# Designing a minibinder for a Clostridium ABC-three component protein

The surface this binder covers is a largely hydrophobic patch formed by two helical stretches of the target, with charged side chains and exposed backbone around its rim. The target is ABC-three component system middle component 8 from Clostridium, and the minibinder has 94 residues. All structures and binding outcomes here are computational predictions, and none was measured in an experiment.

Target sequence: MIRPHKYLDIDSCVLRIASLILKEMIDSKIISYAELYNKIYKIVGQNIEYTFLPSLNFIYLLGKIEYHEENDMLELLL

Starting binder: NKMSEETLMRYVDIAPRMLGLIALILRPYLSAKKVIKVIEESEEKAIERLNEIIEENGLEDYREEVNARIEEGAEIHIAEVLEEEEEEEEEESQ

Predicted starting complex, target first:
Amino acid sequence: MIRPHKYLDIDSCVLRIASLILKEMIDSKIISYAELYNKIYKIVGQNIEYTFLPSLNFIYLLGKIEYHEENDMLELLL
Amino acid sequence: NKMSEETLMRYVDIAPRMLGLIALILRPYLSAKKVIKVIEESEEKAIERLNEIIEENGLEDYREEVNARIEEGAEIHIAEVLEEEEEEEEEESQ
Repeated sequence: MIRPHKYLDIDSCVLRIASLILKEMIDSKIISYAELYNKIYKIVGQNIEYTFLPSLNFIYLLGKIEYHEENDMLELLL
Repeated sequence: NKMSEETLMRYVDIAPRMLGLIALILRPYLSAKKVIKVIEESEEKAIERLNEIIEENGLEDYREEVNARIEEGAEIHIAEVLEEEEEEEEEESQ
């Protein structure tokens, strides 16, 4: 299976979306999942369906975001 | 529901780059020392979580490579932050 250009494009989009998430959360230390998604969507101006959650998962992997199930909020952890 | 080795290695390919991204984005807001601490904490958490994924999915053969990749990424980006701090200190003292 060959994936070089599509795989690279997807990875670059994930890193870009992750940077936008982090920049937004510097300002909004706590923000709902839906509000964050909509803010990033408005900045990108196109479908982020396949990149938003993976980008968020990488920030979670690094321990820099916490998800609060009780109110569907994301918190930046520095 | 089981994570494949392909998916694990995608995380491992991207996670070191994410360490650099975090450093880049946080540097205007935090001292170099604080950014380095964030990189070190992120490295520790990434290793912890990736090792849990490895254990849960029977991917033990990948543990050493995964840990080495994350550790190398952290080392590289910490060095970059230290180099930037040295350059900034020299400029301020001139």

The binder's first helix lays I14, M18, L19, L21, I22 and I25 across the patch, which includes target L15, A18, L22, F58 and L62. Its second helix covers target Y60 through K64. At the rim, salt bridges join binder R10 to target D11 and binder E41 to target K64.

Each candidate mutates the current lead, the best binder so far, beginning with the starting design.

## 1. E6->K + S42->A

E6->K + S42->A is predicted to impair binding, so the starting design remains the current lead. Binder position 6 makes no lasting target contact with either charge, and position 42 rests against target L62 as serine or alanine. Losing the hydroxyl or reversing the charge could matter, but the contacts do not explain the result.

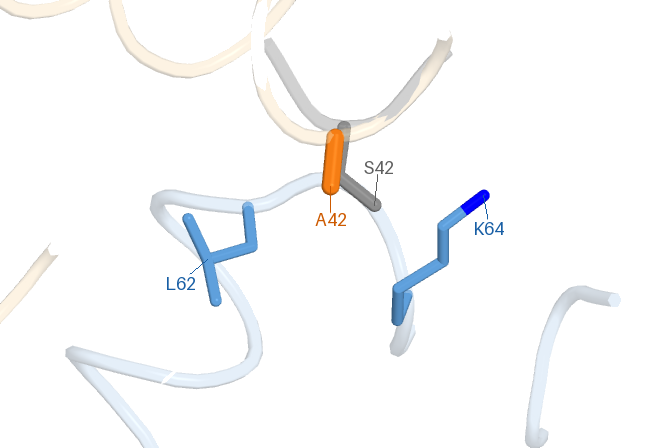
S42->A beside target L62 and K64, with the old side chain gray, the new one orange and target residues blue. Only one of the repeated predictions is pictured each time, with dashes for its possible hydrogen bonds; the text follows the consensus of the predictions, so the two can differ.

## 2. L21->V

With L21->V, the candidate is predicted to bind better and becomes the current lead. Leucine at this first-helix position touches target L15, A18 and S19, while the shorter valine keeps L15 and S19 and no longer reaches A18. One inference is that space is tight here, and a smaller hydrophobic side chain lets the helix settle more comfortably.

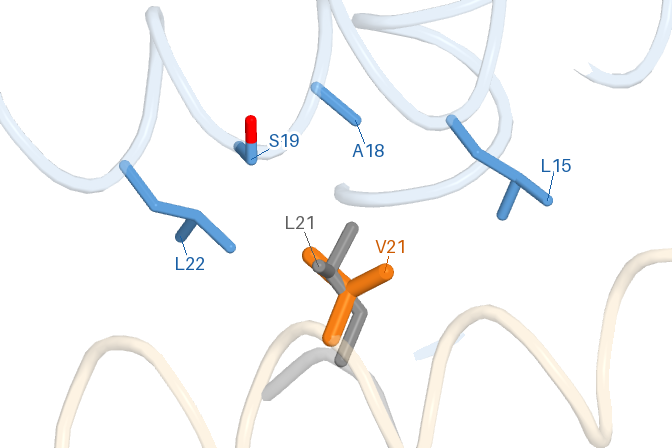
L21->V near target L15, A18, S19 and L22.

## 3. M18->V + R49->L

M18->V + R49->L is predicted to impair binding severely and is dropped. In the current lead, M18 reaches among target L15, A18, F58 and L62, while binder R49 lies against target Y60 and L61 and hydrogen-bonds to the Y60 backbone. Valine lacks methionine's reach, and a leucine side chain cannot make that bond. The mutant cannot be placed reliably on the target, and either mutation could be responsible.

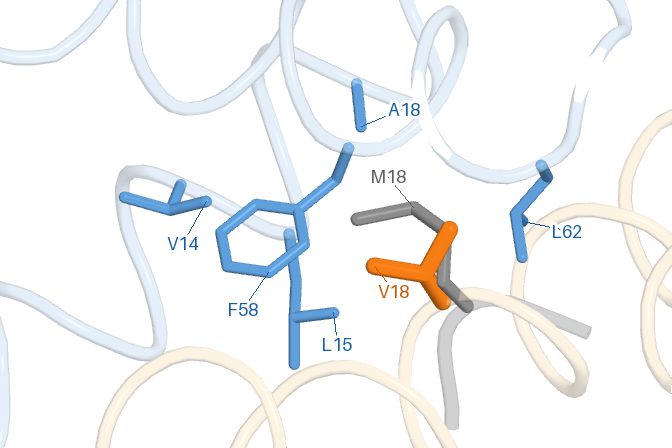
M18->V with target V14, L15, A18, F58 and L62.

## 4. A15->M

A15->M leaves predicted binding about the same and is not kept. This first-helix alanine only grazes target F58, L61 and L62, whereas methionine settles against them. Binder A46 also gains a backbone hydrogen bond with target L61, but binder L50 loses touch with that residue. The gains and the loss may offset each other.

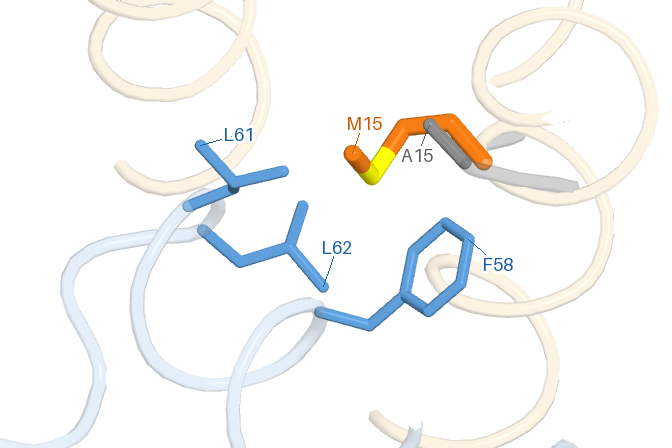
A15->M facing target F58, L61 and L62.

## 5. R10->W + I22->L

R10->W + I22->L is predicted to improve binding, and both mutations join V21 in the current lead. At binder position 10, the salt bridge to target D11 gives way to a hydrogen bond with the same residue, plus packing against target V14 and F58. Tryptophan suits such a boundary because it combines a hydrogen-bond donor with a broad nonpolar ring.

Further along the helix, binder I22 touches target L62, while its leucine replacement meets target L22 and K64. Moving the side chain's branch point apparently redirects it. Neither mutation is tested alone, so the credit cannot be divided.

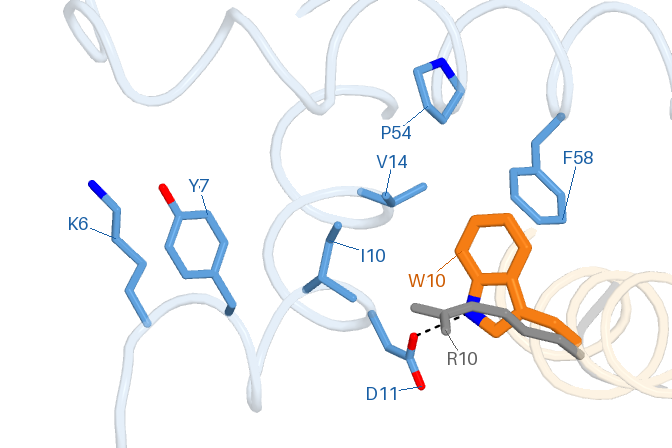
R10->W among target residues including D11, V14, P54 and F58.

## 6. Y11->I + M18->L

Predicted binding holds steady with Y11->I + M18->L, and the current lead stays. Isoleucine at binder position 11 preserves tyrosine's contact with target F58. Leucine at 18 keeps target L15, F58 and L62 and trades A18 for I59. Binder V21 loses target L15, and binder S42 loses the hydrogen bond it makes to the target L62 backbone in the current lead. The patch seems to tolerate some reshuffling of hydrophobic side chains.

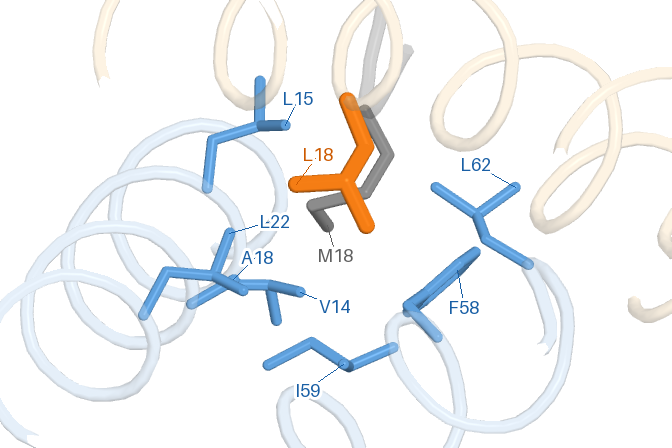
M18->L among target residues including L15, A18, F58, I59 and L62.

## 7. M18->L + I25->V

M18->L + I25->V makes little difference to predicted binding and is set aside. Binder L18 again exchanges target A18 for I59, and the hydrogen bond from binder S42 again disappears. Valine at 25 covers target S19, L22 and K23 just as isoleucine does. Leucine thus looks like a workable substitute at 18 in both pairings.

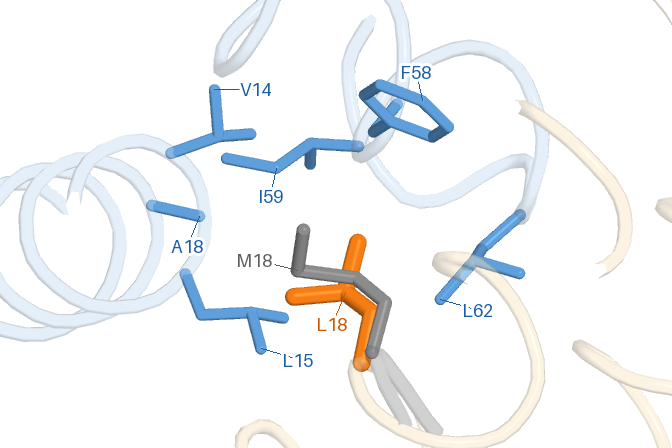
M18->L with target V14, L15, A18, F58, I59 and L62.

## 8. K2->N + Y29->H

The K2->N + Y29->H candidate is predicted to bind about as well as the current lead, which it does not replace. Binder position 2 lies in a loop and has no stable target partner either way. At binder position 29, histidine takes over tyrosine's contact with target I26, suggesting that a smaller ring suffices.

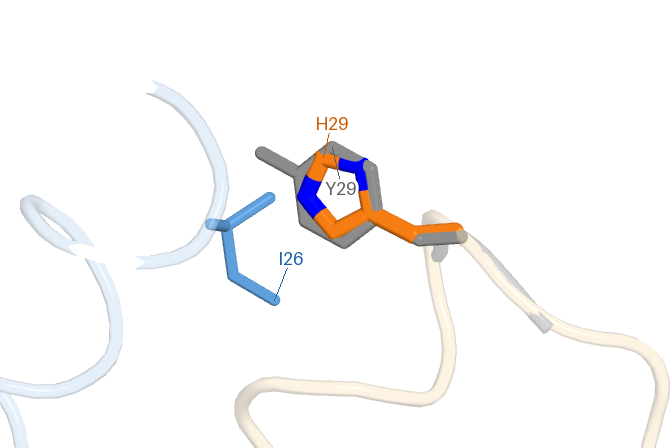
Y29->H next to target I26.

## 9. A46->S

A46->S has no appreciable effect on predicted binding and is not adopted. In the current lead, this second-helix residue forms a backbone-to-backbone hydrogen bond with target L61. Serine preserves the bond, which needs no side-chain atoms, and adds packing against L61 without evident benefit.

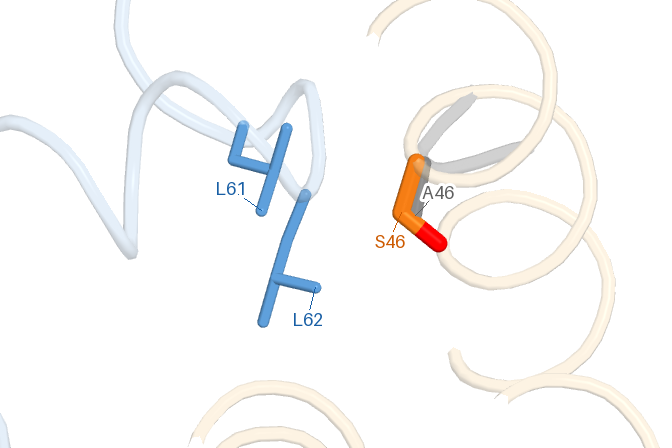
A46->S beside target L61 and L62.

## 10. D61->E

After D61->E, predicted binding is essentially unchanged, and the current lead stands. Binder position 61 is on the third helix, and neither acid makes a persistent target contact. Lengthening the side chain while keeping its charge offers the interface nothing new.

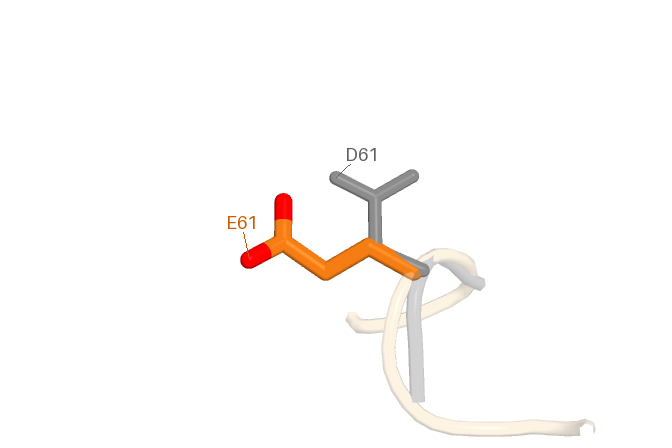
D61->E, with no target residue near enough to draw.

## 11. L19->W

L19->W is predicted to make binding far worse and is rejected. Both side chains touch target L62 from the first helix, but the surrounding contacts change. Binder M18 loses target F58, binder V21 loses target L15, and binder L22 loses target K64, although binder Y11 gains target L61. The bulky ring probably disturbs the seating of the helix, so a residue can keep its own contact while costing its neighbors theirs.

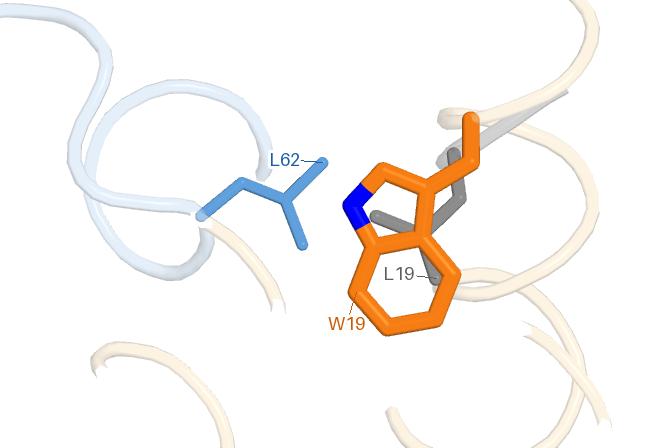
L19->W beside target L62.

## 12. L30->F

With L30->F, predicted binding stays roughly level, so the mutation is not retained. Leucine in this binder loop has no regular target partner, whereas phenylalanine reaches target L78. Binder K34 also comes to rest on L78 and hydrogen-bonds to its backbone. L78 ends the target chain and may be too mobile for these additions to count for much.

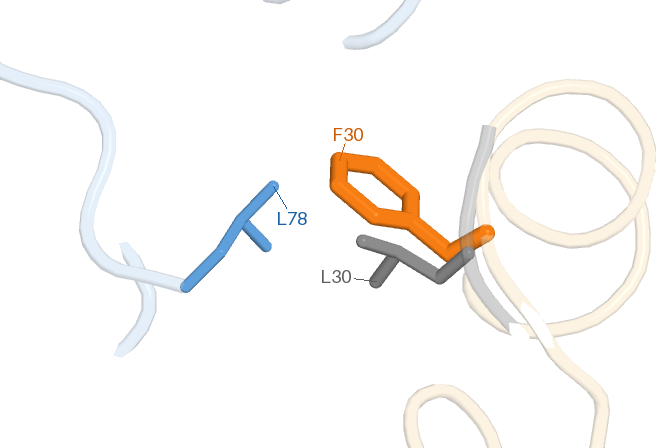
L30->F near target L78.

## 13. E5->K + Y29->H

E5->K + Y29->H is predicted to neither improve nor impair binding, leaving the current lead in place. Binder position 5 does not engage the target with either charge. Histidine at 29 once more maintains the contact with target I26, in agreement with candidate 8.

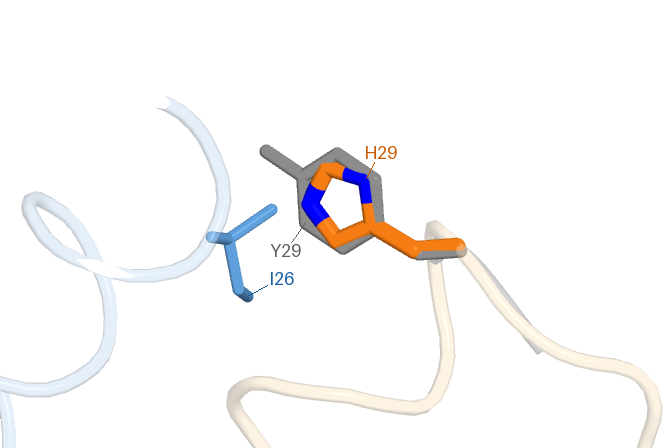
Y29->H alongside target I26.

## 14. L19->A + R49->I

The candidate carrying L19->A + R49->I is predicted to bind far worse and is discarded. Its position on the target is too uncertain to assign contacts. Alanine removes most of the side chain that meets target L62, and isoleucine cannot reproduce arginine's hydrogen bond to the target Y60 backbone. Candidate 3 also loses binder R49, which casts suspicion on that loss, but neither candidate isolates it.

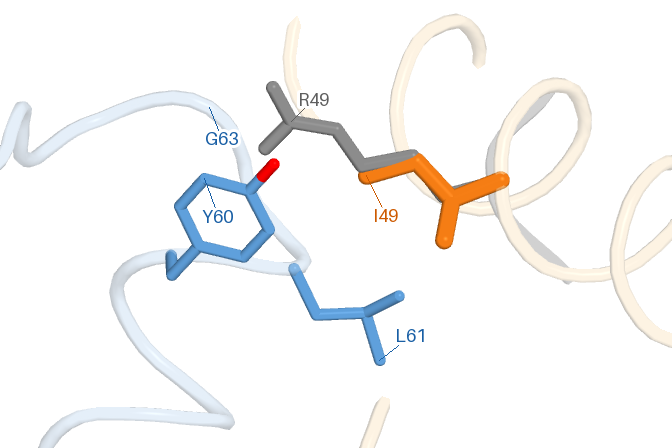
R49->I with target Y60, L61 and G63.

## 15. D13->S + L26->F

D13->S + L26->F produces no clear shift in predicted binding and is not carried forward. Serine removes a negative charge close to target D11, and phenylalanine keeps leucine's contacts with target I26 and L78. Binder L22 gains target L62, while binder V21 loses target L15. Any relief of charge repulsion may be small, or offset by the altered packing.

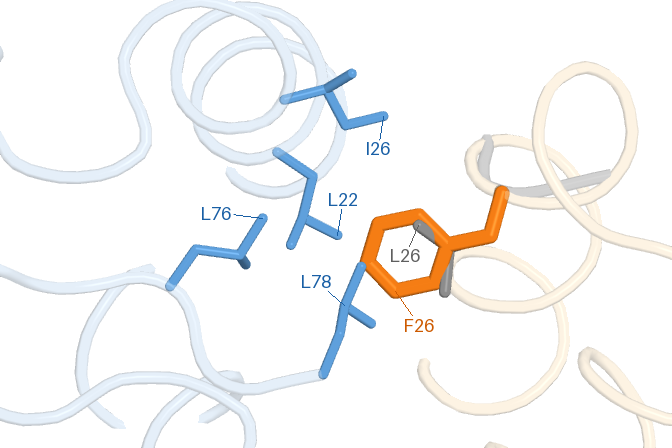
L26->F among target L22, I26, L76 and L78.

## 16. L19->F + V21->L

L19->F + V21->L is predicted to impair binding sharply, so the current lead is kept. Phenylalanine at 19 only brushes target L62, where leucine packs against it, and the restored leucine at 21 touches target A18 and S19 but not L15. Binder L22 loses target K64, and binder S42 loses its hydrogen bond to target L62. Crowding at either position would fit candidates 2 and 11, though their shares here are unknown.

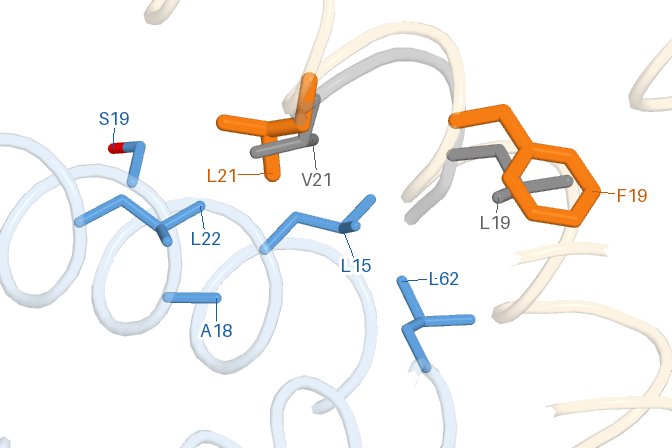
L19->F + V21->L with target L15, A18, S19, L22 and L62.

## 17. S42->H + A46->L

With S42->H + A46->L, the design is predicted to bind much worse, and neither mutation is kept. In the current lead, these small residues hydrogen-bond to the target backbone, S42 at L62 and A46 at L61. No dependable arrangement of the mutant complex emerges. Since serine is tolerated at 46, a plausible reading is that greater bulk at one or both positions blocks the second helix's close approach.

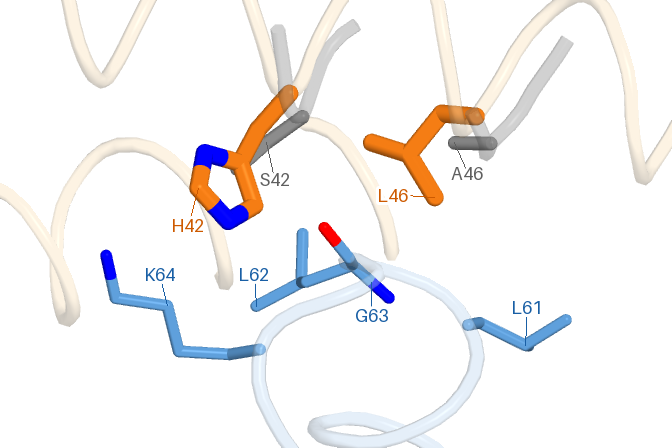
S42->H + A46->L beside target L61, L62, G63 and K64.

## 18. E52->K

E52->K leaves predicted binding much as it is and is not taken up. Although binder position 52 belongs to the second helix, neither glutamate nor lysine holds a target contact there, which probably explains why the charge reversal is tolerated.

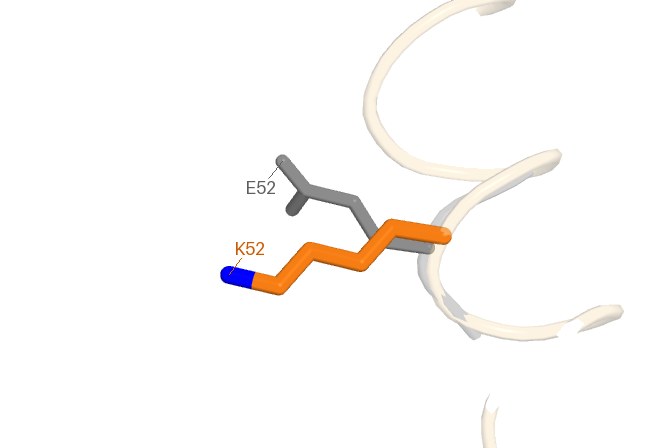
E52->K, with no target residue close enough to show.

## 19. I14->V

For I14->V, predicted binding is on a par with the current lead, which stays. Valine retains isoleucine's contacts with target D11, L15 and F58, so the extra carbon appears dispensable at this first-helix position.

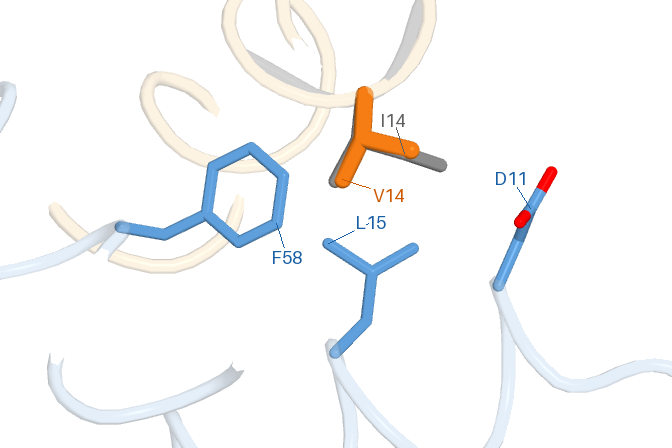
I14->V near target D11, L15 and F58.

## The final design

The best design overall is candidate 5, which carries R10->W + L21->V + I22->L. It is predicted to bind far better than the starting design, and its interface is modelled with confidence.

Final binder: NKMSEETLMWYVDIAPRMLGVLALILRPYLSAKKVIKVIEESEEKAIERLNEIIEENGLEDYREEVNARIEEGAEIHIAEVLEEEEEEEEEESQ

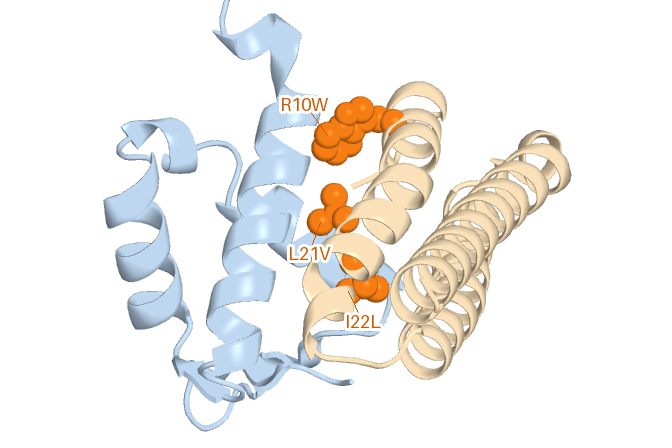
The whole final complex, with the target pale blue, the binder pale orange and side chains that differ from the start as orange spheres.

## What this target wants from a binder

The predictions favor a helix with medium-sized hydrophobic side chains over target L15, F58 and L62. On the binder, that means isoleucine or valine at 14, methionine or leucine at 18, leucine at 19, and valine in preference to leucine at 21. They also favor binder W10 and L22, tested only as a pair, with the tryptophan linking target D11 to the hydrophobic patch. Toward target I26 and L78, binder positions 25, 26, 29 and 30 accept the hydrophobic or aromatic substitutes tried.

On the second helix, the predictions favor keeping serine at 42, a small residue at 46 and arginine at 49, which hydrogen-bond to the backbone of target Y60 through L62. The clearest thing to avoid is tryptophan at binder position 19. Paired mutations also warn against alanine or phenylalanine there, valine at 18, bulk at 42 and 46, and aliphatic replacements for R49, although their individual effects remain unresolved. Extra contacts alone do not reliably improve predicted binding, which appears to depend more on side chains sized to let both helices sit close to the target.